HPt domain-containing protein (Rhodobacterales): minibinder variant notes

The target is an HPt domain-containing protein from Rhodobacterales, and the binder is an 89-residue minibinder.

Target sequence: MGQIYQICAGQAVAVGVDYEVIRNLKTAVGEAQYEEIAEAAAFNLADRLGRLERALREGDLTMTYRHALNICGVASQIGLVDVAKVASDVMTCTREGNMEGLSAVIGRLNRVAEASLFSVFELEA

Starting design: MEIIEILVELLFDPNERHIVWRYLMRSRRGIEIAEEALEILRSPSSDEDISEEEQSEIAEAIFVLSFYLRFLIHKEERRERREREERER

Computed backbone of the complex, before any changes:
Amino acid sequence: MGQIYQICAGQAVAVGVDYEVIRNLKTAVGEAQYEEIAEAAAFNLADRLGRLERALREGDLTMTYRHALNICGVASQIGLVDVAKVASDVMTCTREGNMEGLSAVIGRLNRVAEASLFSVFELEA
Amino acid sequence: MEIIEILVELLFDPNERHIVWRYLMRSRRGIEIAEEALEILRSPSSDEDISEEEQSEIAEAIFVLSFYLRFLIHKEERRERREREERER
């Protein structure tokens, strides 16, 4: 499993993270406020991913789509561009009724969201 | 303990989950508490029929709390690595 690249000791390049968005946000609100926003986003993403899994289990495609849309928005706000992209793929699979693809893409969303969030907190030193 | 049972109950209400998150993030024992709460959630119910809705609620709570735990572990490992590096310099 080497599909998600995580930065441990080297470059600040993380999978699917837009550093310009992060830098602009830090400049606008300051380091302390940014950390609070990022922690709130981590909570929001975890919560929405849990609700997304439940909506899928229950076959509720309307709520599956709505949770994916919210995830895409939250991720975009803090520069998690790959999370936003995979969340958009969830929305597409849901709209097309592609149930086999939907399960796979939600699994990918879960993995990308975790790796991306952890990368952001690694960069904050 | 009593606090862990309260936290588990709060996890079942999506509108109050943020209380659990905040408590765990600010506690020095956040990892331990999250692990104990997971043990409670994963314990089989030996006596009662569990509805499909209850099964879904438990599964969602496990999913969310597991995410919190991995995040807490990641934060702790980062803190320990930085402290070790500072002591070695």
């Amino acid at each position: 499993m080497g599909q998600i690249y995580q930065i441990c000791a080297g470059q600040a390049v993380a999978v699917g993270v837009d550093y310009e968005v992060i830098r602009n946000l830090k400049t606008a609100v300051g380091e302390a406020q940014y950390e609070e926003i990022a922690e709130a986003a981590a909570f929001n993403l975890a919560d929405r991913l849990g609700r997304l899994e439940r909506a899928l289990r229950e076959g509720d495609l309307t709520m599956t789509y709505r949770h994916a849309l919210n995830i895409c928005g939250v991720a975009s706000q803090i520069g998690l561009v790959d999370v936003a992209k995979v969340a958009s793929d969830v929305m597409t699979c849901t709209r097309e009724g592609n149930m086999e693809g939907l399960s796979a893409v939600i699994g990918r969303l879960n993995r990308v969201a975790e790796a991306s969030l952890f990368s952001v907190f690694e960069l904050e030193a | 303990m009593e606090i862990i049972e309260i936290l588990v109950e709060l996890l079942f209400d999506p509108n109050e989950r943020h209380i659990v998150w905040r408590y765990l993030m600010r506690s020095r024992r956040g990892i331990e508490i999250a692990e104990e709460a997971l043990e409670i959630l994963r314990s089989p119910s030996s006596d009662e029929d569990i509805s499909e809705e209850e099964q879904s609620e438990i599964a969602e709570a496990i999913f969310v709390l597991s995410f919190y735990l991995r995040f807490l572990i990641h934060k702790e490992e980062r803190r320990e690595r930085r402290e070790r590096e500072e002591r070695e310099r």

Every structure and every binding effect described on this page is computed from models; none has been measured.

1. The first variant carries a single mutation, S56G, made on the starting design, which serves as the first template. It scores level with the template, which stays as it is. Ser56 sits on helix 4 of the binder and rests against target Arg54. Gly56 has no side chain and only grazes Arg54 and Arg57. The contact given up is small, which probably explains why so little changes.

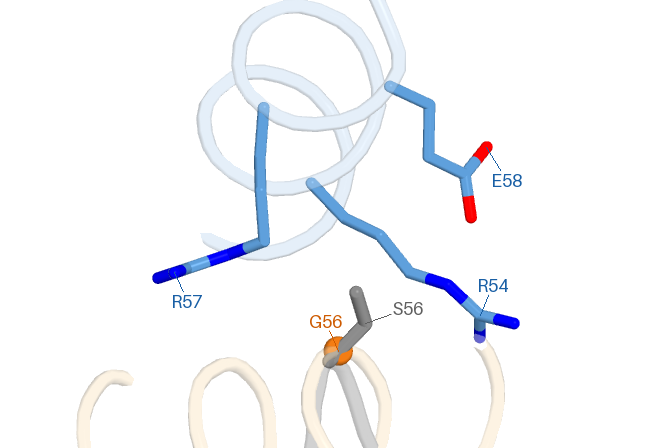
Close-up of S56G with target residues Arg54, Arg57 and Glu58; the old side chain is gray, the new one orange and the target's residues blue. Each close-up shows one of several predicted models, with close polar atoms joined by dashes; the description keeps to bonds found in a majority of the models.

2. This variant tests W21F, on helix 2 of the binder. It is predicted to bind about as well as the template, so the mutation is not carried forward. Trp21 lies across target Glu39, Ala42 and Phe43, whereas the smaller Phe21 keeps only Phe43. A salt bridge elsewhere, between binder Arg81 and target Glu122, also disappears from the model. A likely reading is that the aromatic contact with Phe43 is the part that matters most here.

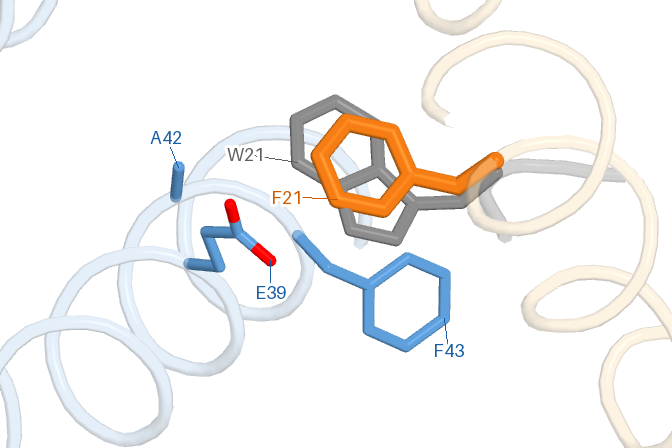
Close-up of W21F with target residues Glu39, Ala42 and Phe43.

3. Three helix 4 mutations come together: E57V, H74Q and R78K. The variant scores below the template and is set aside. Position 57 does little in either form, just brushing target Arg54. His74 hydrogen-bonds to the backbone of target Phe118 and to Glu122; Gln74 still touches both residues but loses both hydrogen bonds. Lys78 keeps Arg78's hydrogen bond to the backbone of Phe121 but not its packing there. The lost hydrogen bonds at position 74 may contribute, though the trial cannot separate the three changes.

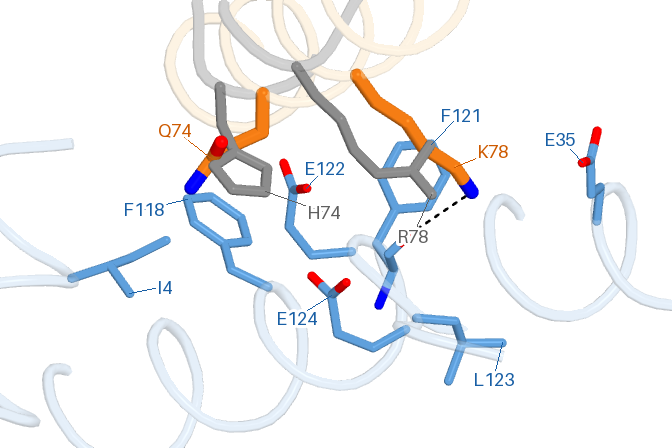
Close-up of R78K and H74Q with target residues Ile4, Glu35, Phe118, Phe121, Glu122, Leu123 and Glu124.

4. Here R78M is tried alone. The variant is expected neither to help nor to hurt binding, and the template stands. Met78 cannot make the hydrogen bond that Arg78 offers to the backbone of target Phe121, and it leans on Glu122 instead. The model also drops the hydrogen bond from binder His74 to Glu122 and the salt bridge from binder Arg81 to the same residue. With that much lost, a level score is not something the contacts explain.

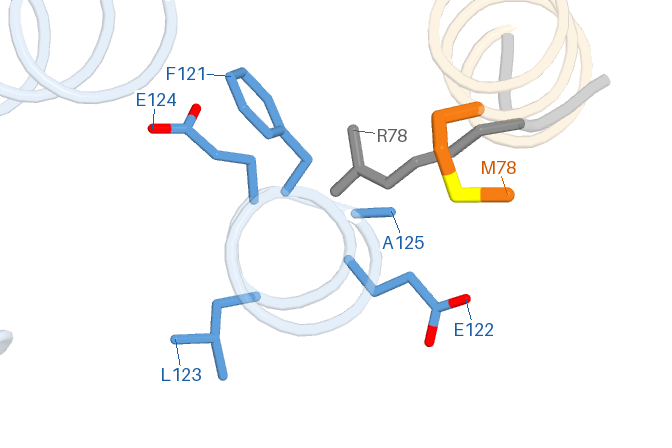
Close-up of R78M with target residues Phe121, Glu122, Leu123, Glu124 and Ala125.

5. The mutation is R70Q, in the middle of helix 4. It is predicted to weaken binding severely, and the template is kept. Arg70 both packs against target Glu114 and forms a salt bridge with it. Gln70 still touches Glu114 and reaches Phe118 as well, while binder Phe67 gains contact with Leu49. What is missing is the positive charge, so the lost salt bridge is the likeliest cause of the drop.

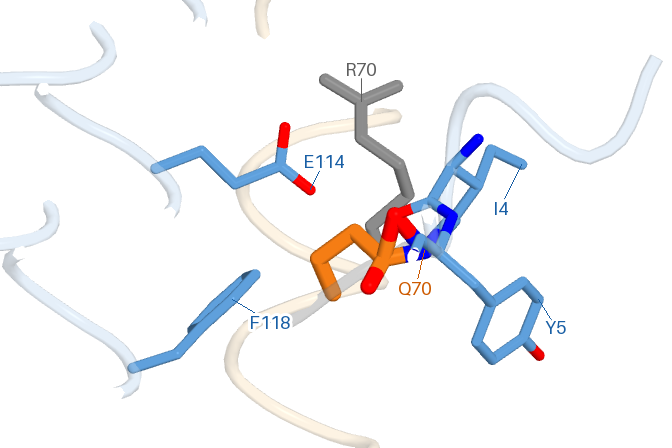
Close-up of R70Q with target residues Ile4, Tyr5, Glu114 and Phe118.

6. This variant replaces an aromatic side chain with a smaller aliphatic one: F71L, on helix 4. It scores above the template and becomes the new template, so Leu71 is carried forward. Phe71 touches target Ala42, Phe118 and Phe121; Leu71 keeps both phenylalanines and swaps Ala42 for Leu117. Around it, binder Trp21 gains a hydrogen bond to the backbone of Glu39, Arg26 gains a salt bridge with Glu39, and Phe67 reaches Leu49, while Lys75 loses its salt bridge with Glu39. The smaller leucine may simply let its neighbors settle better against this greasy surface.

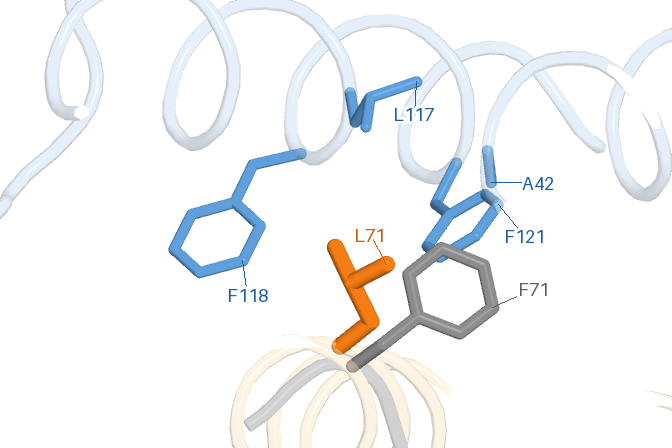
Close-up of F71L with target residues Ala42, Leu117, Phe118 and Phe121.

7. On the Leu71 template, F67Y adds one hydroxyl group to a helix 4 phenylalanine. The variant scores far below the template and is dropped. Phe67 fills a mostly nonpolar patch of the target, against Ala46, Leu49, Glu114 and Leu117. The model cannot place Tyr67 with any certainty, so its new contacts are unknown. The patch probably has little room for a larger, more polar ring.

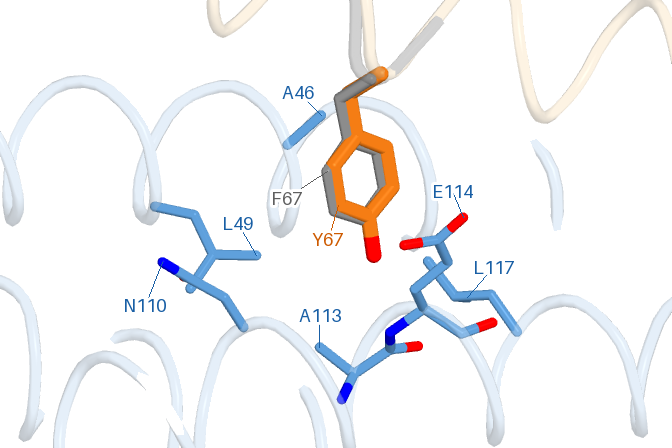
Close-up of F67Y with target residues Ala46, Leu49, Asn110, Ala113, Glu114 and Leu117.

8. The mutation A59E puts an acidic side chain on helix 4. Its score matches the template's, and Ala59 stays. Ala59 hardly meets target Arg57, while Glu59 lies against it and forms a salt bridge. The pairing of charges is sound, yet no gain is predicted, and the contacts do not show why.

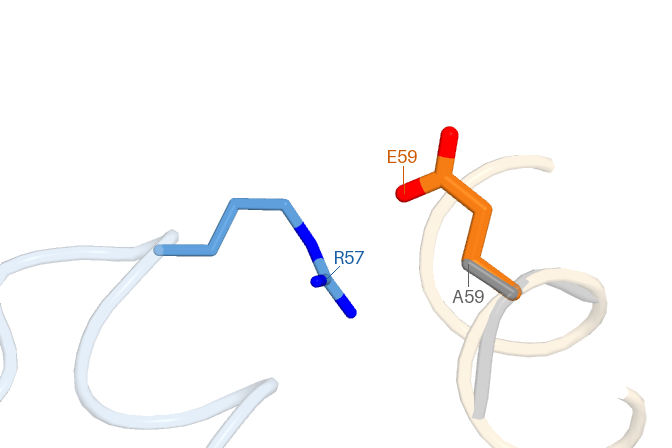
Close-up of A59E with target residue Arg57.

9. Position 74 is tested by itself with H74I. The variant is predicted to weaken binding by a wide margin, and His74 remains in the template. His74 hydrogen-bonds to the backbone of target Phe118 and to Glu122, and also packs against Phe118, Phe121 and Glu122. Ile74 has no dependable position in the model. Its side chain cannot hydrogen-bond at all, which is a plausible reason for the loss and agrees with the poorer score of the earlier combination containing H74Q.

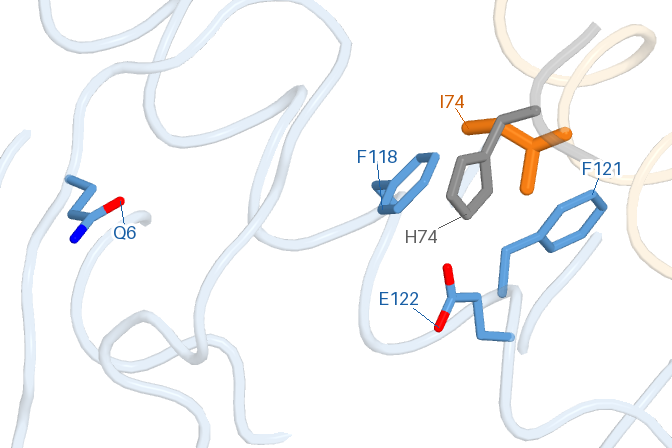
Close-up of H74I with target residues Gln6, Phe118, Phe121 and Glu122.

10. R78K returns, this time alone and beside Leu71. It is expected to help: the variant scores above the template and replaces it, carrying Lys78 forward. Arg78 hydrogen-bonds to the backbone of target Phe121 and Glu124 and packs against Glu122 and Glu124. Lys78 keeps both hydrogen bonds and the contact with Glu122, and loses only the packing on Glu124. The positive charge is preserved near acidic residues, but the contacts do not account for an actual improvement.

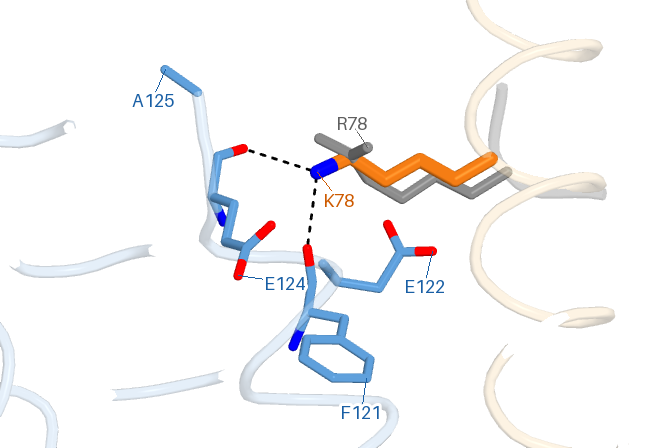
Close-up of R78K with target residues Phe121, Glu122, Glu124 and Ala125.

11. Three more helix 4 mutations are combined: E57D, E60K and R82K. The variant scores far below the template, which is unchanged. Glu60 forms a salt bridge with target Arg54 and packs on Gly50 and Arg51, although Asp47, of like charge, is close by. Glu57 only skims Arg54, and Arg82 hydrogen-bonds to the backbone of Glu124 and Ala125. None of the three new side chains is placed reliably. Reversing the charge at position 60, so near Arg51 and Arg54, is a reasonable suspect, but nothing here isolates it.

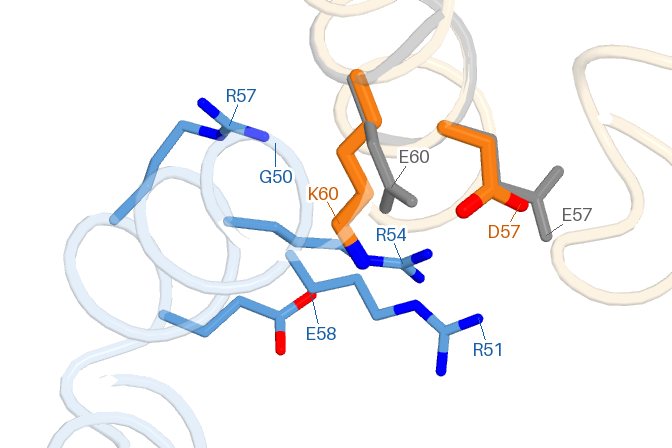
Close-up of E60K and E57D, with the variant laid onto the earlier design's pose, and target residues Gly50, Arg51, Arg54, Arg57 and Glu58.

12. A59E is tried again, now with Lys78 in the template. Once more there is no real difference in score, and Ala59 is retained. Glu59 again forms a salt bridge with target Arg57, where Ala59 has only a glancing contact. In both backgrounds, then, this extra charge pair brings no predicted benefit.

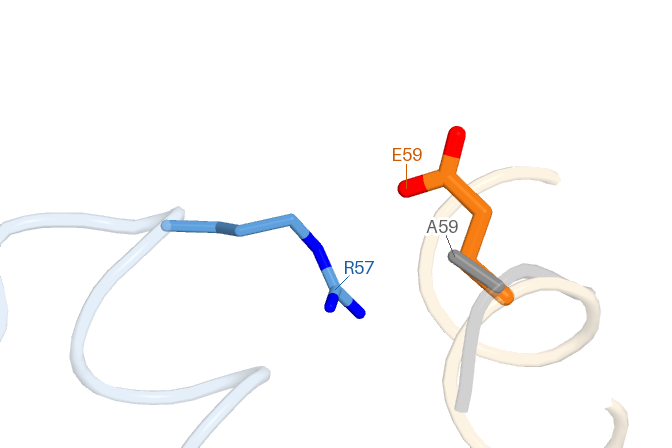
Close-up of A59E with target residue Arg57, on the template of this trial.

13. The mutation R29N falls in a binder loop. It leaves the predicted binding essentially where it was, and the template is kept. Neither Arg29 nor Asn29 holds a lasting contact with the target, which fits the flat result.

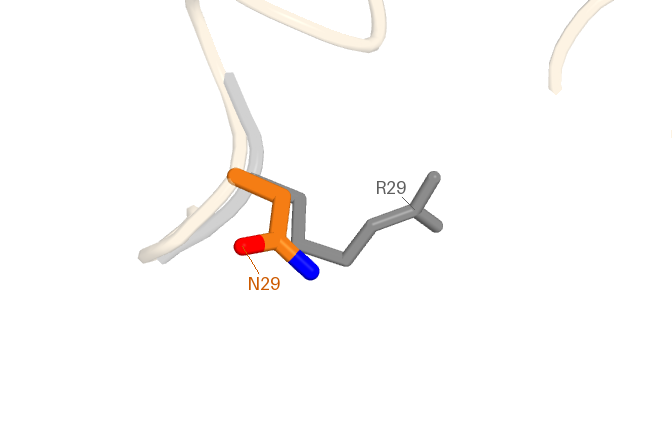
Close-up of R29N; no target residue is close enough to be drawn.

14. This variant joins P14L in a loop, R17H on helix 2 and F67W on helix 4. It is predicted to bind much more weakly than the template and is not kept. Pro14 makes only slight contact with target Arg51. Arg17 packs on Phe43 and forms a salt bridge with Asp47, despite the like charge of nearby Arg51. Phe67 touches Ala46, Leu49, Ala113, Glu114 and Leu117. All three replacements are poorly defined in the model. Trp67 is bulkier than phenylalanine and may not fit, but the blame cannot be assigned to one mutation.

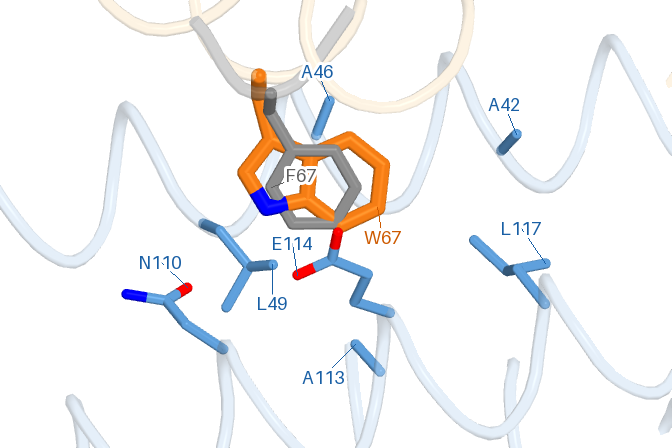
Close-up of F67W with target residues Ala42, Ala46, Leu49, Asn110, Ala113, Glu114 and Leu117.

15. Y68V shortens a helix 4 side chain. The variant is expected to hurt binding badly, so Tyr68 stays. Tyr68 packs against target Phe43 and Ala46, while Val68 keeps no steady contact with the target. Further along the helix, binder Lys75 loses its contact with Phe121 and its salt bridge with Glu124, and Lys78 shifts its contacts. Valine is probably too small, and lacks the aromatic ring, to cover Phe43.

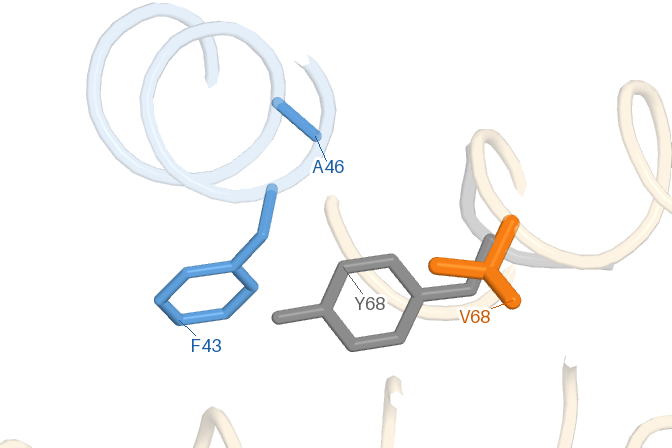
Close-up of Y68V with target residues Phe43 and Ala46.

16. The last variant combines E57N, V64I and E76D, all on helix 4. It is predicted to strengthen binding, and all three mutations enter the template. Asn57 hydrogen-bonds to target Arg54, which Glu57 hardly reaches. Ile64, one carbon larger than Val64, packs on Asp47 and Gly50. Position 76 has no steady contact before or after. Binder Glu60 loses its contacts with Gly50 and Arg51 and is no longer close to Asp47. The new contacts at 57 and 64 may both help, but their shares are unknown.

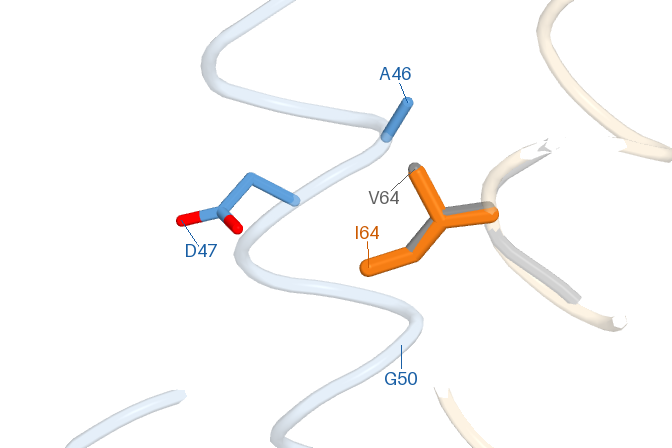
Close-up of V64I with target residues Ala46, Asp47 and Gly50.

Final design: MEIIEILVELLFDPNERHIVWRYLMRSRRGIEIAEEALEILRSPSSDEDISEEEQSNIAEAIFILSFYLRLLIHKDEKRERREREERER

The overall best is this last template, carrying F71L, R78K, E57N, V64I and E76D. It is predicted to bind far better than the starting design.

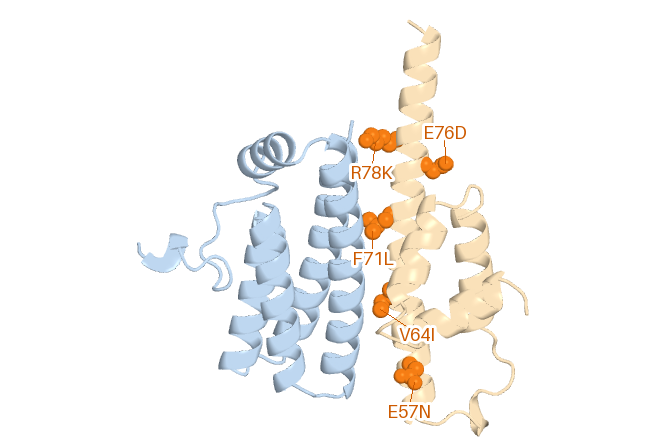
The whole final complex, with the target pale blue, the binder pale orange and the side chains that differ from the start shown as orange spheres.

What this target wants from a binder

The predictions favor a helix that sets nonpolar side chains against the target's greasy surface and flanks them with well-matched charges. Position 67 favors phenylalanine: tyrosine scores far worse, and tryptophan appears only in a failing combination. Position 68 needs tyrosine's reach and ring rather than valine, while position 71 does better with leucine than with phenylalanine. On helix 2, an aromatic residue at 21 covers Phe43, and phenylalanine serves about as well as tryptophan in the one test made.

Among the polar positions, 70 should keep its positive charge for Glu114, and 74 should keep histidine for its hydrogen bonds. Lysine is favored at 78 once Leu71 is present. Glu60 is best left acidic opposite Arg54, and Arg17 best left alone near Asp47, though both were changed only alongside other mutations. Asn57 and Ile64 are promising on the same terms.

Avoid enlarging position 67, removing the charge at 70 or trimming 68. Expect little from positions 29, 56 and 59, where the changes tried make no clear difference, even when one adds a salt bridge.